The surface that the binder covers on its target, a MobA-like NTP transferase domain-containing protein from Aeromicrobium, spans helices, strands and loops, with nonpolar side chains lying among several acidic ones.

Target sequence: MPPTADWDAIVLAGGRGSRLGGVDKAALEVGGETLLARTLLAVEGAGRVIVAGDPRPLPEGTIVVQEEPRFAGPAAAIGAAMAEVRAPYVFLSGCDHPFLSDAVDLLLDSASGDGVIAIDGDGRRQYLMSVLDAAALRASIAAQPTLVDLSVRTLLVPLELMEIPIPVRAALDIDTWHDQKQALAEGNRDG

The starting design is a helical minibinder of 64 residues: NYEKLSEKQVLMRVVAALNELARRGMTKRNKAKIKQIVSEYRKLRRGEITKSELLEFVERVLAQ

Predicted starting complex, target first:
């Protein structure tokens, strides 16, 4: 039987870009919650939530996968996770956006055809903030000679994605937010 | 003359409107306004409305 929701979520929580200053980005806290916890909450409406990365304690019901070989890159991680996807659409996310929750429903409500992809104020596509037709994504995966060291951008090239503008806060990544918070804390001791 | 704006300039104005609504607060009402603006932007991209129609709609939503 298909899952009860129209969409599943893939959350990329590992790989070479998973670190900030030698610490696991997924474990960095914003507002008293880890980035991973904030991401999982943002996508809690999914039928299945699949986290790709090293095994770690996760809420009951969360599916964990790992790309082979380890650190084969984000496309390989998506490929591993797609084995667990059952819904017709998949929400594809990393753990880099502390305010992802501001964009999730907007992207889901906009999804049609091959899918949608968020764009920021510079018009830059946010490949780890997208809702993709699962069959179209599987077709692209099957067409690749290898997923090892393949970028998400290259994996998604065959899909015709509608670009969805999002509020700037939703596009703010942890590196930028961390720098802004640090600058504010150093400049403002009263509020 | 909105019709003289480039596609990128139109996008920048749409994103600025979304940012203004978010700055006012991510309330249920403002989230609905954001969704309305994005829905109209999609109509522009599909050739269903003009740049003027989109940006006049955006102005009306922001004025509410």
């Amino acid at each position: 039987m298909p899952p009860t929701a129209d969409w599943d979520a893939i959350v990329l929580a590992g790989g070479r870009g998973s670190r900030l200053g030698g610490v696991d980005k997924a474990a960095l806290e914003v507002g008293g919650e880890t980035l991973l916890a904030r991401t999982l909450l943002a996508v809690e409406g999914a039928g299945r939530v699949i986290v790709a990365g090293d095994p770690r304690p996760l809420p009951e019901g969360t599916i964990v996968v790992q790309e082979e070989p380890r650190f084969a890159g984000p496309a390989a991680a998506i490929g591993a996770a797609m084995a667990e996807v059952r819904a017709p659409y998949v929400f594809l996310s990393g753990c880099d956006h502390p305010f992802l929750s501001d964009a999730v429903d907007l992207l889901l409500d906009s999804a049609s055809g091959d899918g949608v992809i968020a764009i920021d104020g510079d018009g830059r596509r946010q490949y780890l903030m997208s809702v993709l037709d699962a069959a179209a994504l599987r077709a692209s995966i099957a067409a690749q000679p290898t997923l090892v060291d393949l970028s998400v951008r290259t994996l998604l090239v065959p899909l015709e994605l509608m670009e969805i503008p999002i509020p700037v806060r939703a596009a703010l990544d942890i590196d930028t937010w961390h720098d802004q918070k640090q600058a504010l804390a150093e400049g403002n001791r009263d509020g | 003359n909105y019709e003289k704006l480039s596609e990128k300039q139109v996008l920048m104005r749409v994103v600025a409107a979304l940012n203004e609504l978010a700055r006012r607060g991510m309330t249920k009402r403002n989230k609905a306004k954001i969704k309305q603006i994005v829905s109209e932007y999609r109509k522009l991209r599909r050739g269903e409305i003009t740049k003027s129609e989109l940006l006049e709609f955006v102005e009306r939503v922001l004025a509410q």

All structures and outcomes here are computed, so each change in binding is a prediction rather than a measurement. Every swap is made in the binder, and residues numbered above 100 belong to the target. Each mutant is built on the running best, initially the starting design, and compared with it.

What does M to Q at position 12 do to binding?

Prediction: It strengthens binding, and this mutant becomes the running best. On helix 1, M12 only grazes the target's G121, while Q12 grazes both G121 and D122. Elsewhere, binder K35 gains contact with D105. A polar amide may suit this acidic loop better than methionine does, though such light contacts explain little.

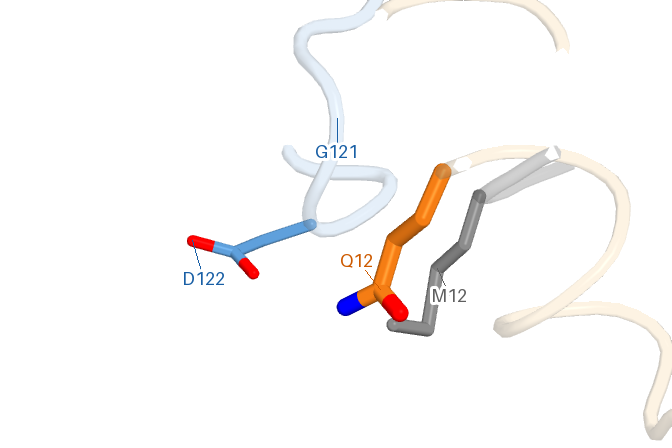
M to Q at position 12, with the old side chain gray, the new one orange, and target G121 and D122 blue. Only one of the repeated predictions is pictured each time, with dashes for its possible hydrogen bonds; a bond that most other predictions lack is treated as absent in the text.

Is the mutant with R to M at position 42 and S to T at position 52 expected to keep, gain or lose binding?

Prediction: Likely to gain binding, so both swaps carry forward. On helix 2, M42 gives up arginine's hydrogen bond to the target's S110 backbone but still lies against S110, M162 and I164. An uncharged chain plausibly suits that largely nonpolar patch. Position 52, on helix 3, has no lasting target contact before or after, but neither swap is tested alone.

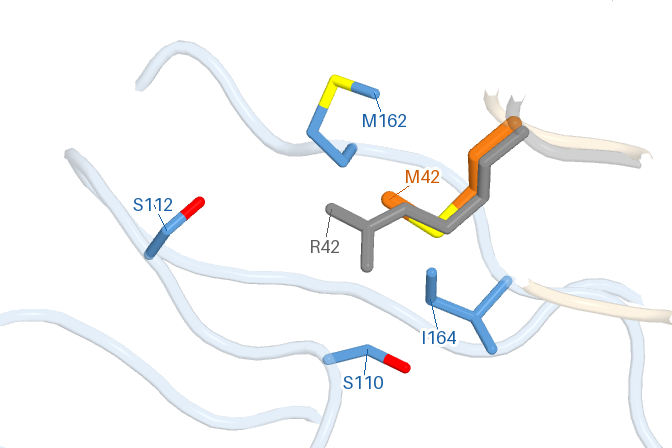
R to M at position 42, with target S110, S112, M162 and I164.

With N to K at position 19 and K to R at position 31, is binding stronger or weaker?

Prediction: Much weaker. In the running best, N19 on helix 1 rests against target V168 and hydrogen-bonds to its backbone, while K31 on helix 2 has no regular partner. The mutant cannot be placed reliably on the target. Losing the asparagine's hydrogen bond is one possible cause.

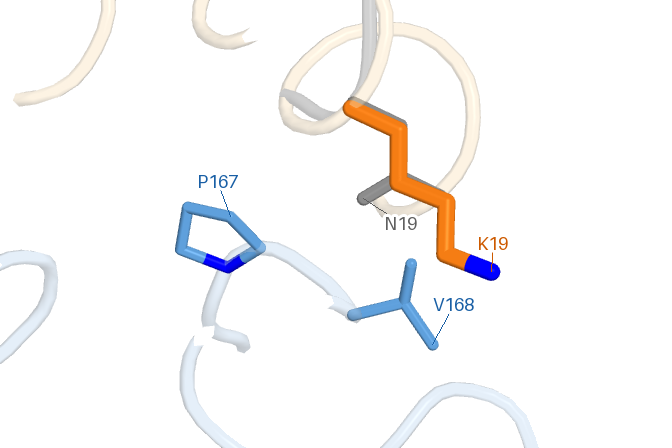
N to K at position 19, overlaid on the earlier design's pose, with target P167 and V168.

What do A to R at position 32 and L to F at position 55 do to binding?

Prediction: Nothing notable; binding holds steady, and neither swap is kept. These positions, on helices 2 and 3, make no consistent target contact in either form. Elsewhere, binder L11 picks up G121 while V14 loses P165.

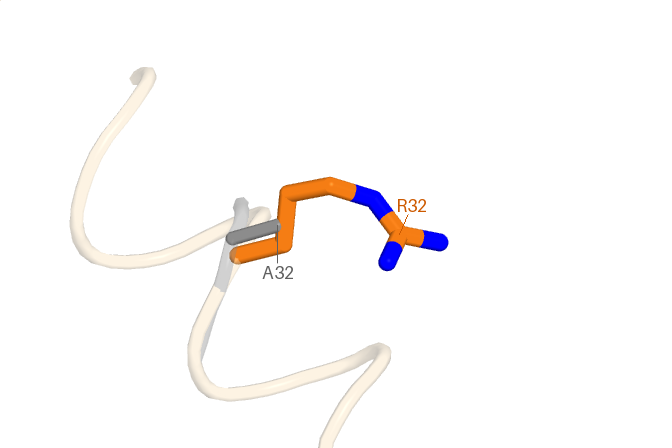
A to R at position 32, with no target residue near enough to draw.

Should L to W at position 18 be expected to keep, gain or lose binding?

Prediction: Likely to lose binding, by a wide margin. L18 on helix 1 nestles against the target's P165, I166 and P167. With tryptophan, no dependable bound arrangement emerges, which suggests that its large ring does not fit the space leucine occupies.

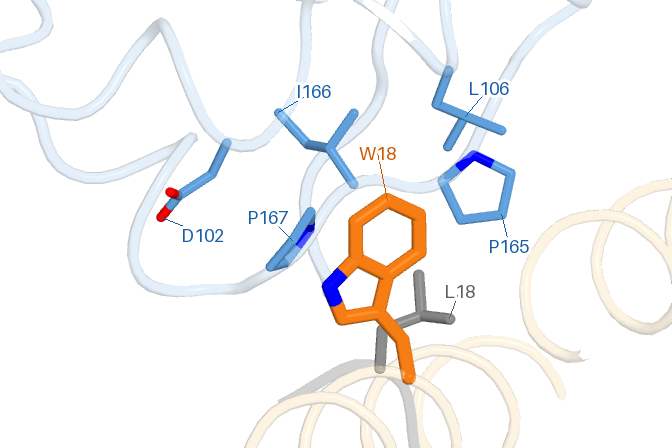
L to W at position 18, with target D102, L106, P165, I166 and P167.

Which word fits binding after L to T at position 11 and L to G at position 18: stronger or weaker?

Prediction: Weaker, by far. On helix 1, L11 presses against target I119 and P165, whereas T11 only brushes I119 and D120. Glycine gives up all of L18's contacts, although binder V15 now reaches P165. Lost nonpolar packing probably explains the drop, but each swap's share is unknown.

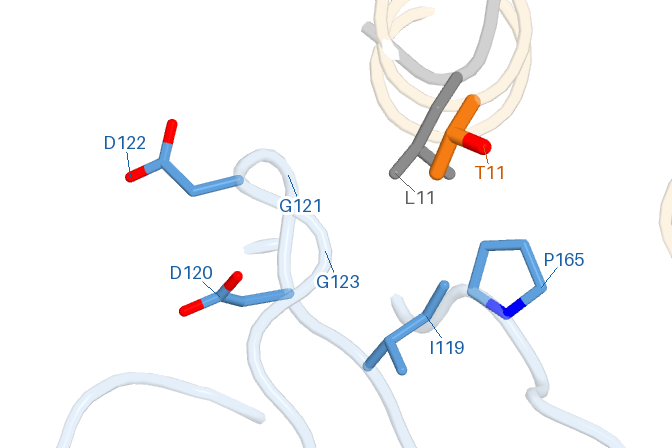
L to T at position 11, with target I119, the D120 to G123 loop and P165.

What happens to binding with L to F at position 11 and V to Y at position 38?

Prediction: It weakens sharply. In the running best, L11 meets target I119 and P165, and V38 on helix 2 meets L106, I164 and P165. The mutant's position on the target is uncertain. Either aromatic ring, or both, may crowd a site that accommodates a smaller side chain.

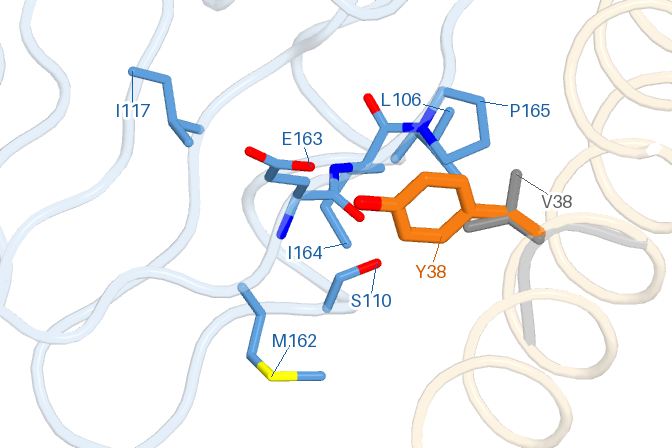
V to Y at position 38, overlaid on the earlier design's pose, with target residues including L106, I164 and P165.

Is the mutant with V to Q at position 15 and L to N at position 18 likely to keep, gain or lose binding?

Prediction: Likely to lose a great deal. On helix 1, Q15 retains valine's contact with target G121 and adds P165. N18 hydrogen-bonds to the P165 backbone but lacks leucine's packing along P165 to P167. The new bond seems a poor substitute, though Q15 may also contribute to the loss.

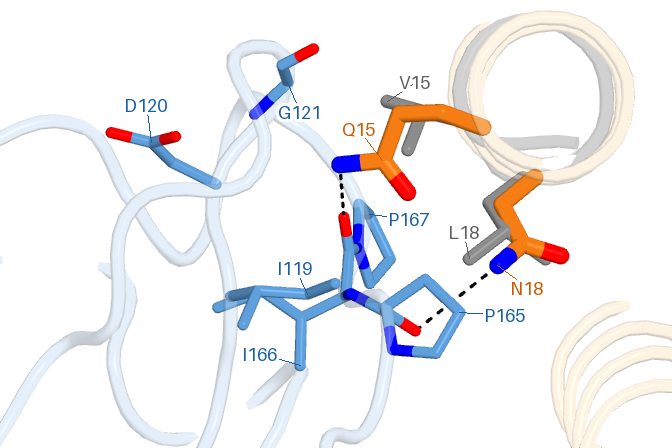
V to Q at position 15 and L to N at position 18, with target I119 to G121 and P165 to P167.

Does A to Q at position 22 make binding stronger or weaker?

Prediction: Neither; about equal, so the running best stands. A22 on helix 1 just skims target P167, while the longer Q22 hydrogen-bonds to D102. Meanwhile, binder M26 loses D102 and K35 loses L106, perhaps cancelling the benefit.

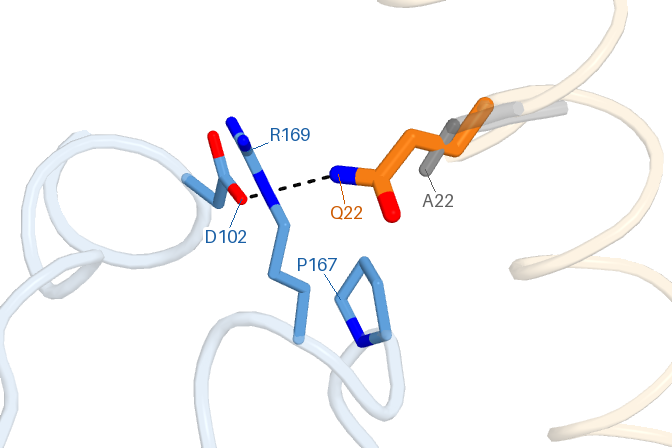
A to Q at position 22, with target D102, P167 and R169.

What does L to V at position 18 do to binding?

Prediction: It weakens binding. Valine holds on to target P167 but loses P165 and I166, while binder R45 gains contact with M162. Being nonpolar is apparently not enough here: the side chain also seems to need leucine's reach.

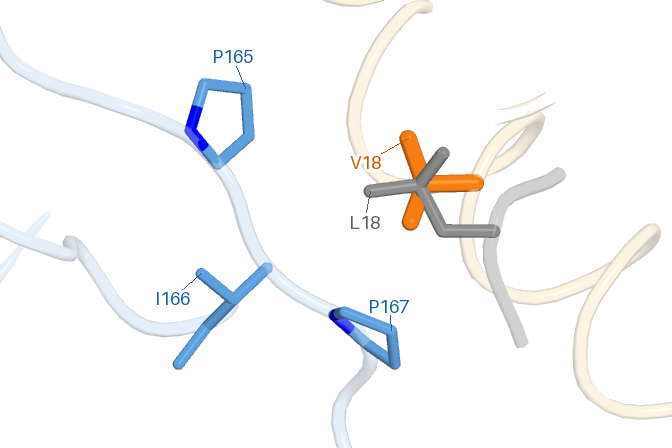
L to V at position 18, with target P165, I166 and P167.

With N to W at position 19 and M to S at position 26, should the design keep, gain or lose binding?

Prediction: Likely to lose binding heavily. The swaps remove the amide that bonds to the target's V168 backbone and the loop methionine that leans on D102. No convincing complex is found, so the cause could be either loss or tryptophan's bulk.

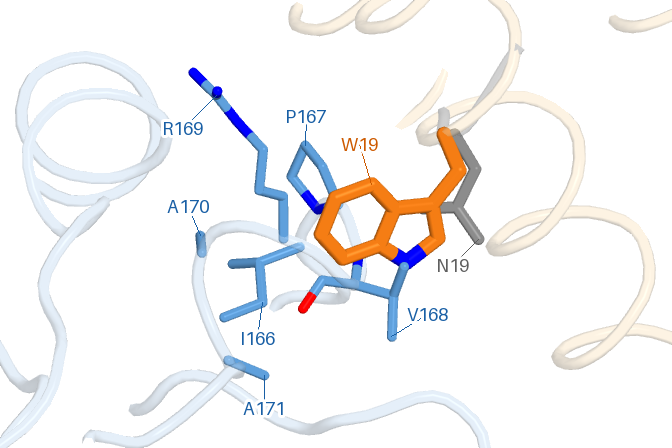
N to W at position 19, overlaid on the earlier design's pose, with target I166 to A171.

Is binding stronger or weaker with Q to E at position 9, A to W at position 22, K to R at position 35 and M to F at position 42?

Prediction: Far weaker. Position 9, on helix 1, has no settled contact either way. W22 trades alanine's light touch on target P167 for packing against D102 and R169, as binder M26 loses D102. On helix 2, R35 keeps the salt bridge to D109 and adds one to D105, but loses lysine's packing against both and L106. F42 retains M162 and I164 but not S110. Bulkier side chains may disturb the fit, though no single swap can be blamed.

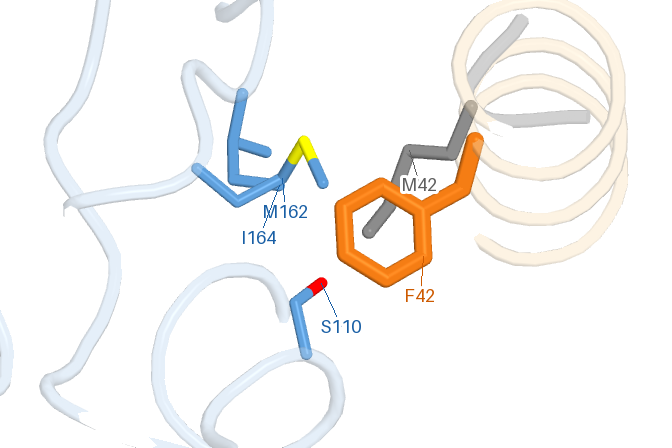
M to F at position 42, with target S110, M162 and I164.

What do K to E at position 4, A to Q at position 22, I to M at position 34 and S to K at position 39 do to binding?

Prediction: They strengthen binding, and all four join the running best. Position 4, in a loop, remains without a regular partner. Q22 lies against target R169, whereas alanine only skims P167. On helix 2, M34 replaces isoleucine's packing against L106 with faint contacts to L106 and P167, and K39 forms a salt bridge to D109 that serine lacks.

Elsewhere, binder K8 gains a salt bridge to D122, L11 loses P165, and K35 loses L106 and its own bridge to D109. The rearranged charge pairs may help, but the gain belongs to the combination.

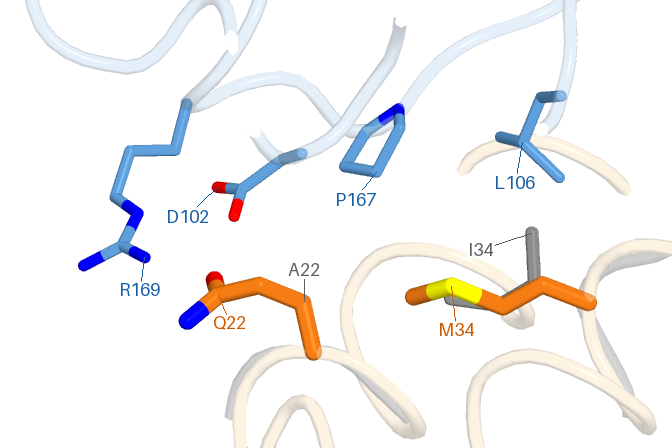
A to Q at position 22 and I to M at position 34, with target D102, L106, P167 and R169.

Is the mutant with V to L at position 38 expected to keep, gain or lose binding?

Prediction: Likely to keep it, and valine stays. Like valine, leucine meets target L106, I164 and P165, so a modestly larger nonpolar chain seems tolerated. Binder L11 regains P165, M34 settles against L106 and K31 forms a salt bridge with D105, yet these additions bring no clear benefit.

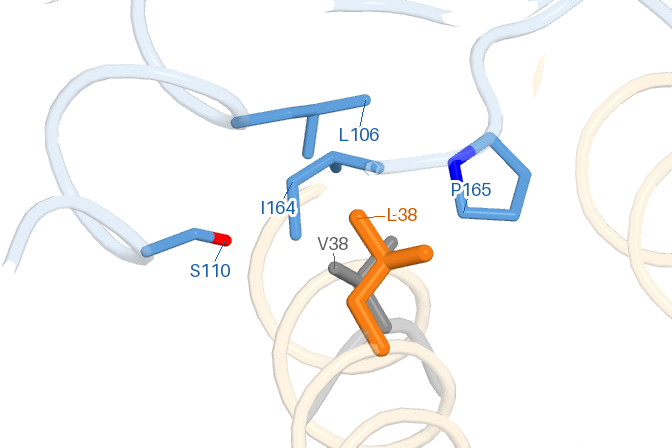
V to L at position 38, with target L106, S110, I164 and P165.

After Q to T at position 12, is binding stronger or weaker?

Prediction: Neither; about equal, and glutamine stays. T12 still grazes target G121 but no longer D122, suggesting that this light touch on D122 matters little.

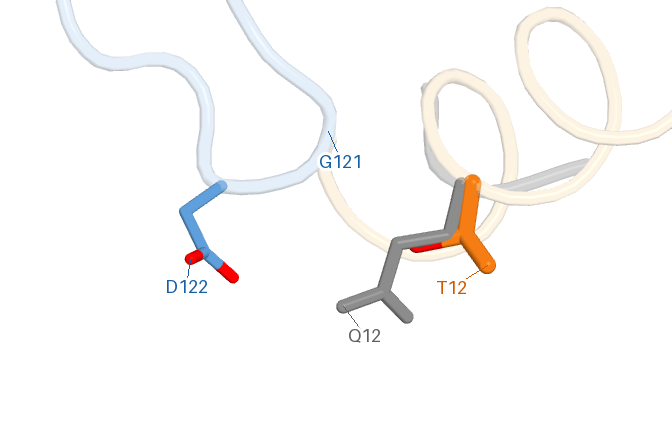
Q to T at position 12, with target G121 and D122.

The best design overall carries E4, Q12, Q22, M34, K39, M42 and T52. It is predicted to bind far better than the starting design, and its interface is modelled with confidence.

Final sequence: NYEELSEKQVLQRVVAALNELQRRGMTKRNKAKMKQIVKEYMKLRRGEITKTELLEFVERVLAQ

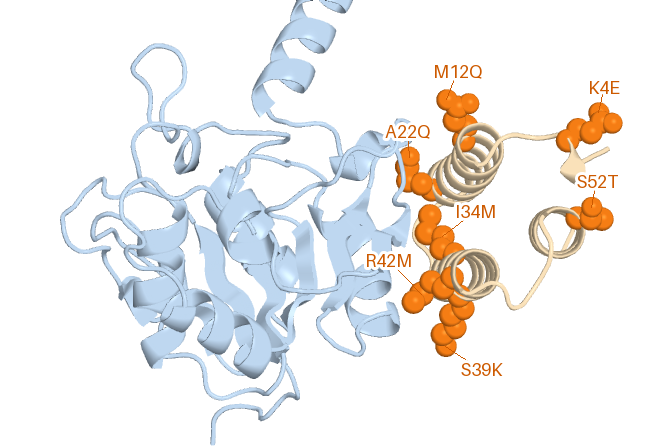
The final complex, with the target pale blue, the binder pale orange, and side chains that differ from the start as orange spheres.

Against this target, the predictions favor a nonpolar center of moderately sized side chains. The clearest case is binder L18 against target P165 to P167, where both valine and tryptophan fare worse. Around it sit L11 on I119, V14 and Y41 on P165, valine or leucine at position 38 on L106, I164 and P165, and M42 on M162 and I164.

At the rim, the favored design keeps N19 for its hydrogen bond to the V168 backbone, has a polar residue at position 12, and pairs binder K8, K39 and R45 with target D122, D109 and E163, respectively. The predictions argue against making position 18 smaller, polar or much larger. Less certainly, because the swaps come in combinations, they also disfavor replacing N19, shrinking L11, or placing aromatic rings at positions 11, 22, 38 and 42.